Student: The target is a nucleotidyltransferase family protein from Hallerella.

Target sequence: MTAKMQITPTALGISEKSMAILLQILNAQPHICYAKIFGSREKGNYKEGSDIDLCLFVDNEFPIKNKLHMMRAFEESSLPYKVDLLIFSELQNENLKEHIELVGKTIYERAN

Starting antibody Fv, numbered sequentially along each chain: VH: EVQLQQSGAELVRPGSSVKISCKGSGYTFTDSVMNWVKQRPGQGLEWIGQISPGYGATNYNGKFKGKATLTADKSSSTAYMQLSSLTSEDSAVYFCASTDLGSPVLRTFWGQGTSVTVSS VL: DIVLTQSPASLTVSLGQRATISCRASESRIYDPSYRMHWYQQKPGQPPKLLIYRASNLASGIPARFSGSGSRTDFTLTINPVEADDVATYYCQQRWADQLTFGGGTKLEIK

The predicted pose of the binder on its target:
Amino acid sequence: MTAKMQITPTALGISEKSMAILLQILNAQPHICYAKIFGSREKGNYKEGSDIDLCLFVDNEFPIKNKLHMMRAFEESSLPYKVDLLIFSELQNENLKEHIELVGKTIYERAN
Amino acid sequence: EVQLQQSGAELVRPGSSVKISCKGSGYTFTDSVMNWVKQRPGQGLEWIGQISPGYGATNYNGKFKGKATLTADKSSSTAYMQLSSLTSEDSAVYFCASTDLGSPVLRTFWGQGTSVTVSS
Amino acid sequence: DIVLTQSPASLTVSLGQRATISCRASESRIYDPSYRMHWYQQKPGQPPKLLIYRASNLASGIPARFSGSGSRTDFTLTINPVEADDVATYYCQQRWADQLTFGGGTKLEIK
Repeated sequence: MTAKMQITPTALGISEKSMAILLQILNAQPHICYAKIFGSREKGNYKEGSDIDLCLFVDNEFPIKNKLHMMRAFEESSLPYKVDLLIFSELQNENLKEHIELVGKTIYERAN
Repeated sequence: EVQLQQSGAELVRPGSSVKISCKGSGYTFTDSVMNWVKQRPGQGLEWIGQISPGYGATNYNGKFKGKATLTADKSSSTAYMQLSSLTSEDSAVYFCASTDLGSPVLRTFWGQGTSVTVSS
Repeated sequence: DIVLTQSPASLTVSLGQRATISCRASESRIYDPSYRMHWYQQKPGQPPKLLIYRASNLASGIPARFSGSGSRTDFTLTINPVEADDVATYYCQQRWADQLTFGGGTKLEIK
């Protein structure tokens, strides 16, 4: 992914191995425009073992059932963290949406 | 009311560096993002990058990686942009612009601009 | 990255007429009903000023003769009627992922 991720895994408190697992699961799903990490890991105030807050920005063709498939994939992986998965278009809290938009860190963007 | 006060005009030599400040008041500095924008004479607006002052997290336009460095000092509510290895192409007006995070209405405030002239 | 293409590059209208400025995005923020397309006005020697946010909402203190519309990739700023105070350059702005982009600008002049 050329130039779309500007922050290293270490800056998020996530090992290179764990980041690779996250990216592999994300890249296996069609219709994800990009994905952002937010919350304590994005802000740099995380604690050891903190959950990963991940928000997907999906197009209109993303099947809702694929969210469950991804959650299962994260749980069955060797990730040492729980992944809290949100879909941006499903959020109703405008303050949270604006926060994720402005301060969330993009870790994945689909290839054209 | 919200104000962004930028530092004064700079006349500098090629190859040098310059650091521009942007002091915010009338809002919560750490509950916002600060963007920096370049405008050459007679030309449009070009985004340089942003900083989240609360945590110092930055995102840059790839064109400006290595040229611009964004920092912030929470205690003085001041954001900074350093431009390095200056050339005549860096001669422009530079704006800071802050966007509030906690408002249901989009609120964006702009500084007055800082002119940088790189003499050849 | 996203590219915002504005047209026309410049526009001359008579006082009281309608001005229409277009902005086309290279990607659609389809996941966001507001698309978060914003419009700015910049008068000579001044910083930009927010006019329209989230495609169609007037910013505070902006007169109702300014309006915004559009969806997906095609957005329009309308000024109706045009007044002498509207001589300025107008920019659209949008974010995609971590990148913020401005359109190239449209200069409005009065005949």

Tutor: Every structure and outcome here reflects how a prediction model sees the interface, with nothing measured in a lab.

Student: The first step puts tyrosine in place of heavy-chain Ala57 and serine in place of light-chain Arg36. What happens?

Tutor: The pair comes out ahead in the prediction and is kept. Ala57 only grazes target Glu42 and Lys105, while the larger tyrosine rests against them and Lys43. Ser36 gives up the arginine's salt bridges to target Glu94 and Glu98. The antibody also repositions, losing some polar contacts but bringing light-chain Tyr35 against target Phe88, Glu94 and Lys97. Neither mutation can be credited alone.

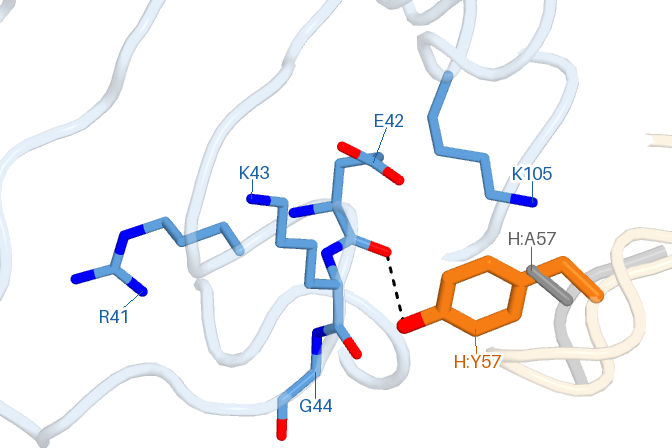
Tyrosine (orange) in place of heavy-chain Ala57 (gray), with target residues including Glu42, Lys43 and Lys105 in blue. These views use one predicted model apiece and draw its polar contacts as dashes; the description keeps to bonds found in a majority of the models.

Student: What about isoleucine in place of light-chain Tyr35?

Tutor: It ranks worse than the best design so far. Isoleucine still meets target Phe88 and Lys97, but loses the contact with Glu101 and the hydrogen bonds to Glu94 and the Glu98 backbone. Hydrophobic contact alone seems insufficient here.

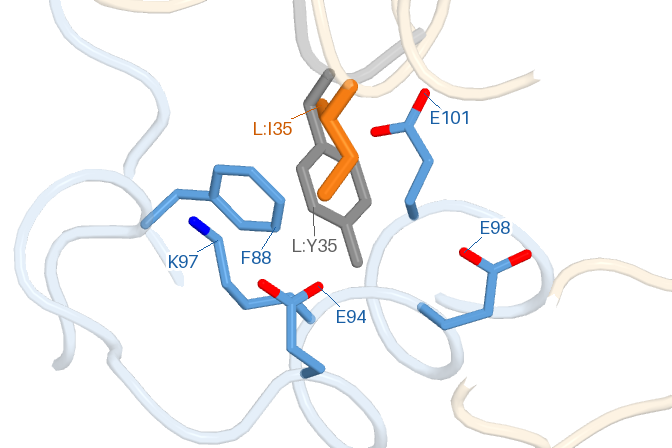
Isoleucine in place of light-chain Tyr35, near target Phe88, Glu94 and Lys97.

Student: And arginine in place of that same Tyr35?

Tutor: That also comes out behind. Arginine forms salt bridges with target Glu94 and Glu101, but sits near the positive Lys97 and lacks the bond to the Glu98 backbone. Light-chain Arg95 also loses its hold on target Glu101, so the arginines may be competing for a partner.

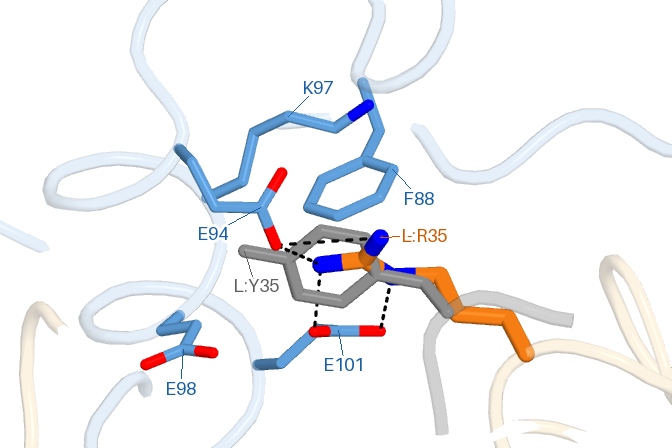
Arginine in place of light-chain Tyr35, near target Glu94, Lys97 and Glu101.

Student: How does isoleucine in place of light-chain Arg29 fare?

Tutor: It ranks far worse. The mutation removes a positive charge near target Arg110 and adds contact with Cys33, while light-chain Asp32 gains a salt bridge to target Lys97. All of that looks favorable, so the contacts do not explain the drop.

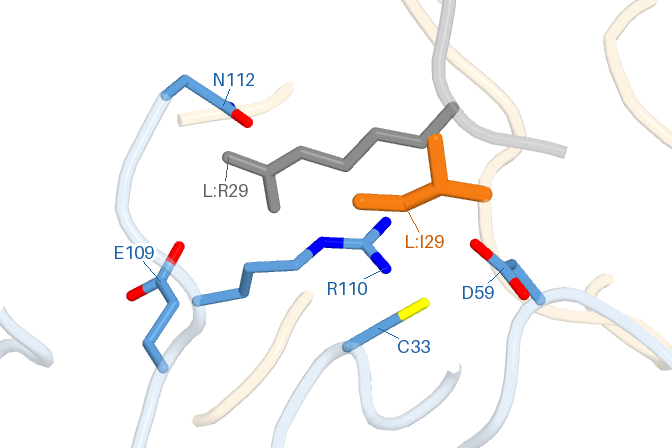
Isoleucine in place of light-chain Arg29, near target Cys33 and Arg110.

Student: Suppose tryptophan goes in place of heavy-chain Tyr55, with arginine again in place of light-chain Tyr35?

Tutor: The prediction puts this behind. Tryptophan lies against target Lys43 just as tyrosine does. Arg35 now pairs with target Glu98 as well as Glu94 and Glu101, but remains near Lys97, and light-chain Arg95 again loses target Glu101. Extra salt bridges apparently need not make a better interface.

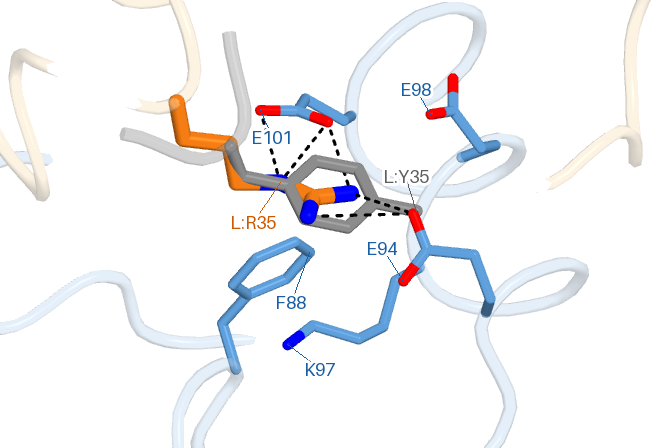
Arginine in place of light-chain Tyr35, with target Glu94, Lys97, Glu98 and Glu101.

Student: What does methionine in place of light-chain Arg95 do?

Tutor: It falls far behind. Arginine touches target Glu101 and Leu102, pairing with the glutamate's charge and hydrogen bonding to its backbone. Methionine keeps only simple contact with Glu101, and heavy-chain Gln50 loses its bond to the target Leu102 backbone. A long side chain without arginine's charged, hydrogen-donating tip appears inadequate.

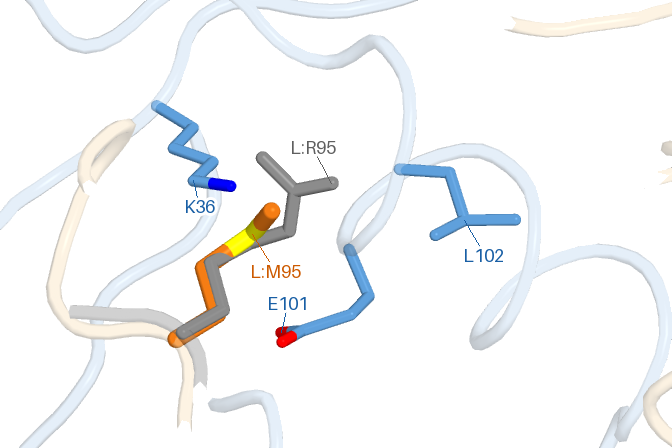
Methionine in place of light-chain Arg95, near target Lys36, Glu101 and Leu102.

Student: Next is threonine in place of heavy-chain Tyr55, with leucine in place of light-chain Ala97.

Tutor: This step ranks far worse. Threonine still meets target Lys43. Leucine keeps target Tyr34 and trades Thr106 for Glu109, but loses alanine's backbone hydrogen bond to target Lys36. Hydrogen bonds from light-chain Trp96 to target Glu109 and from light-chain Tyr35 to target Glu94 also disappear. Leucine may crowd its loop, though the mutations' effects cannot be separated.

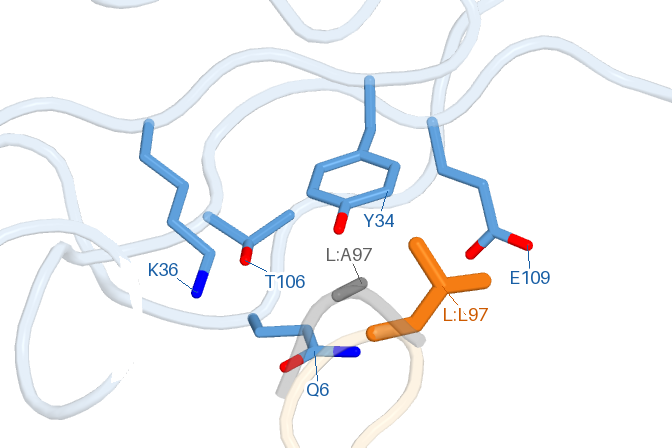
Leucine in place of light-chain Ala97, near target Tyr34, Lys36, Thr106 and Glu109.

Student: And phenylalanine in place of light-chain Ser36, with asparagine in place of light-chain Arg54?

Tutor: Together they come out behind. Serine only brushes target Glu101, whereas phenylalanine settles against Phe57, Phe88 and Glu101. But Arg54's salt bridges to target Glu94 and Glu98 vanish, and the shorter, neutral asparagine finds no lasting partner. That loss plausibly outweighs the aromatic gain.

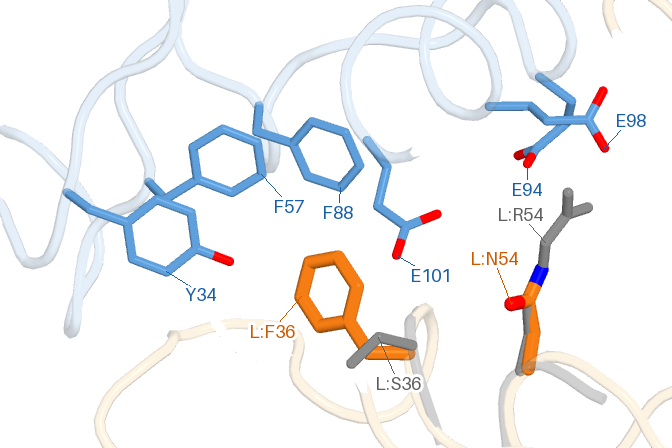
Phenylalanine in place of light-chain Ser36 and asparagine in place of light-chain Arg54, near target Phe57, Phe88, Glu94 and Glu98.

Student: What about valine in place of light-chain Tyr31?

Tutor: It ranks about level, so the best design so far stands. Tyrosine leans on target Cys33 and Phe57. Valine instead meets Val58, Asp59, Asn60 and Ser89, with a hydrogen bond between its backbone and that of Val58. The ring seems dispensable.

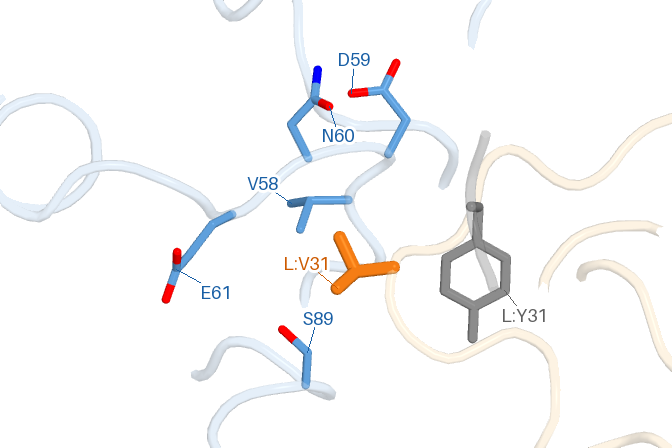
Valine in place of light-chain Tyr31, with the old binder overlaid on the new pose beside target Val58, Asp59, Asn60 and Ser89.

Student: And alanine in place of light-chain Tyr31, with leucine in place of light-chain Pro33?

Tutor: This ranks better and becomes the best design so far. Alanine keeps target Phe57 but lets go of Cys33, and the backbone of light-chain Arg29 gains a hydrogen bond to target Arg110. Neither proline nor leucine holds a steady contact with the target. Removing a bulky ring and a rigid proline may let the loop settle differently, but either mutation could be responsible.

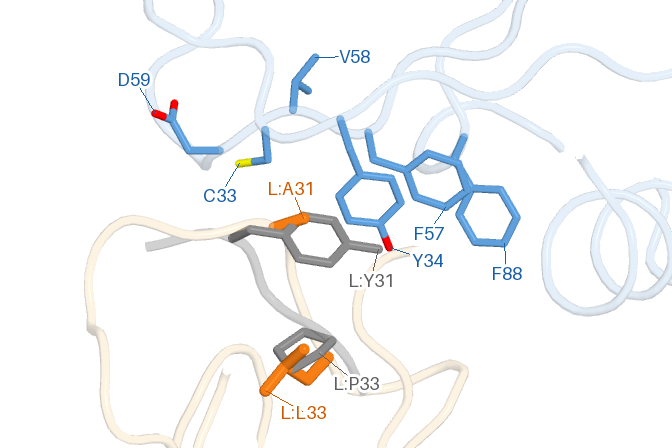
Alanine in place of light-chain Tyr31 and leucine in place of light-chain Pro33, with target Cys33, Phe57 and Phe88.

Student: From there, what about phenylalanine in place of both heavy-chain Tyr55 and light-chain Ala31?

Tutor: The design lands far behind. Phe55 keeps the contact with target Lys43, while Phe31 leaves target Phe57 for Asp59 and Asn60. Those polar neighbors may suit a hydrophobic ring poorly, although the missing hydroxyl at heavy-chain position 55 could also matter.

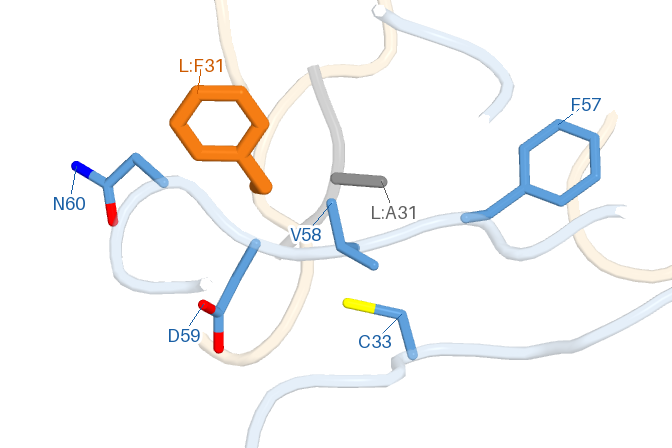
Phenylalanine in place of light-chain Ala31, near target Phe57, Asp59 and Asn60.

Student: How about tryptophan in place of heavy-chain Leu101, with aspartate in place of light-chain Ile30?

Tutor: That ranks worse. Tryptophan keeps leucine's contacts with target Leu102 and Val103 and adds His99. Where isoleucine only skims the target, aspartate makes a backbone hydrogen bond with target Asn60 but sits near the negative Glu61. Light-chain Arg29 loses its bond to target Arg110, and light-chain Ala31 leaves target Phe57. Repulsion and a disturbed loop may outweigh the gains.

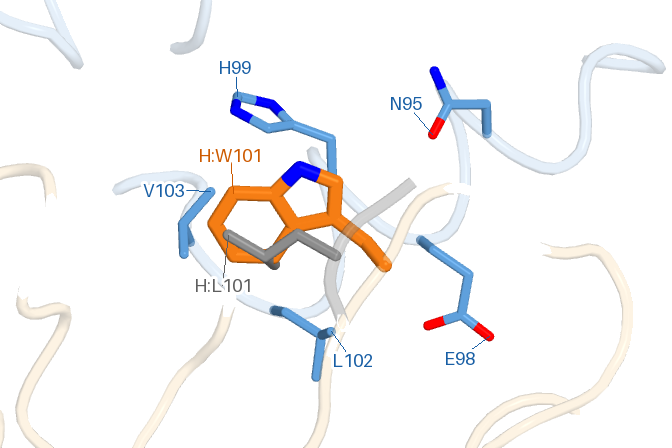
Tryptophan in place of heavy-chain Leu101, near target His99, Leu102 and Val103.

Student: What follows from serine in place of heavy-chain Asp100, with tyrosine in place of light-chain Arg95?

Tutor: It comes out behind in the prediction. Aspartate and serine both make only glancing contact. Tyrosine still covers target Glu101 and Leu102, but lacks arginine's salt bridge and backbone bond to Glu101. As with methionine, heavy-chain Gln50 loses its bond to target Leu102, which again suggests that arginine's polar tip matters.

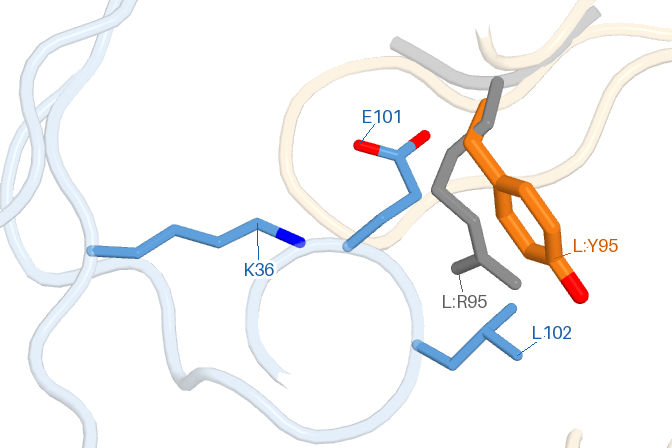
Tyrosine in place of light-chain Arg95, near target Lys36, Glu101 and Leu102.

Student: And aspartate in place of heavy-chain Tyr55?

Tutor: It comes out ahead and is carried forward. Tyrosine's contact with target Lys43 gives way to a salt bridge with Lys105, and the backbone of heavy-chain Gly102 gains a hydrogen bond to target Glu98. A negative charge seems to suit this lysine-bearing patch. The neutral replacements all stay on Lys43, though each comes with a second mutation.

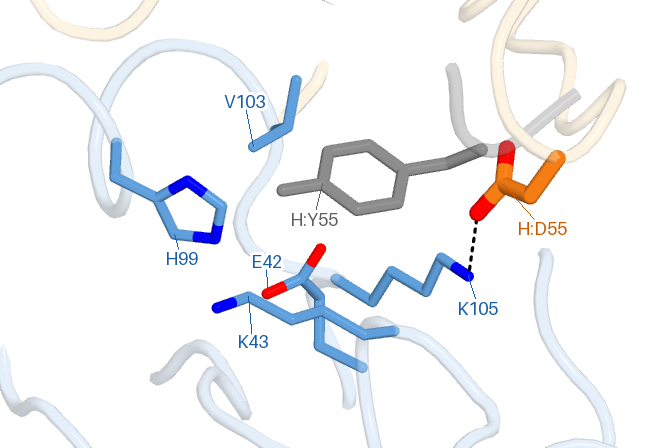
Aspartate in place of heavy-chain Tyr55, near target Lys43 and Lys105.

Student: What about alanine in place of light-chain Ser36, with asparagine in place of light-chain Arg54?

Tutor: The pair ranks far worse. Alanine, like serine, hardly reaches target Glu101, and asparagine again forfeits the salt bridges to Glu94 and Glu98. The antibody moves, losing light-chain contacts with target Arg110, Phe57 and the Glu94 backbone. Both steps with Asn54 fall behind, which points to the arginine's importance without isolating it.

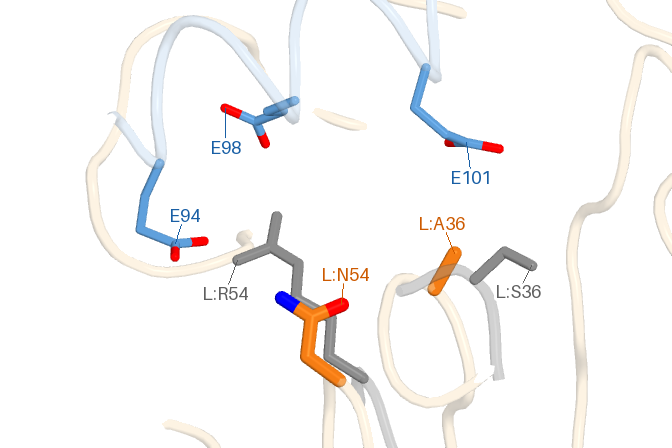
Asparagine in place of light-chain Arg54 and alanine in place of light-chain Ser36, near target Glu94, Glu98 and Glu101.

Student: Which design is best overall?

Tutor: The one carrying heavy-chain Asp55 and Tyr57 with light-chain Ala31, Leu33 and Ser36. It ranks far better than the start, and its interface is predicted with confidence.

Its sequence is: VH: EVQLQQSGAELVRPGSSVKISCKGSGYTFTDSVMNWVKQRPGQGLEWIGQISPGDGYTNYNGKFKGKATLTADKSSSTAYMQLSSLTSEDSAVYFCASTDLGSPVLRTFWGQGTSVTVSS VL: DIVLTQSPASLTVSLGQRATISCRASESRIADLSYSMHWYQQKPGQPPKLLIYRASNLASGIPARFSGSGSRTDFTLTINPVEADDVATYYCQQRWADQLTFGGGTKLEIK

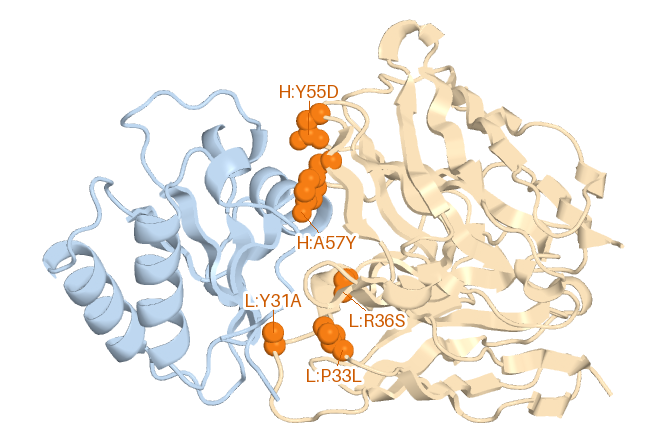
The whole final complex, with the target pale blue, the binder pale orange and side chains that differ from the start as orange spheres.

Student: So what does this target want from a binder?

Tutor: The predictions favor well-placed polar partners for the target's helical stretch bearing Glu94, Glu98 and Glu101. That means arginines at light-chain positions 54 and 95 for salt bridges, and tyrosine at light-chain 35 for ring contact plus hydrogen bonds. Nearby, heavy-chain Leu101 covers target Leu102 and Val103, and heavy-chain Gln50 bonds to the target backbone.

Around target Lys105, they favor aspartate at heavy-chain 55, the only improvement traced to a single mutation. Tyrosine at heavy-chain 57, small residues at light-chain 31 and 36, and leucine at light-chain 33 have support only as parts of pairs. Light-chain Arg29 is worth keeping, and in the final model it engages target Glu61 and Arg110.

The predictions disfavor replacing those light-chain arginines with neutral residues, or putting isoleucine or arginine at light-chain 35. Less certainly, they disfavor aspartate at light-chain 30, phenylalanine at 31 and extra bulk at 97. Any new contact has to be weighed against what its neighbors lose.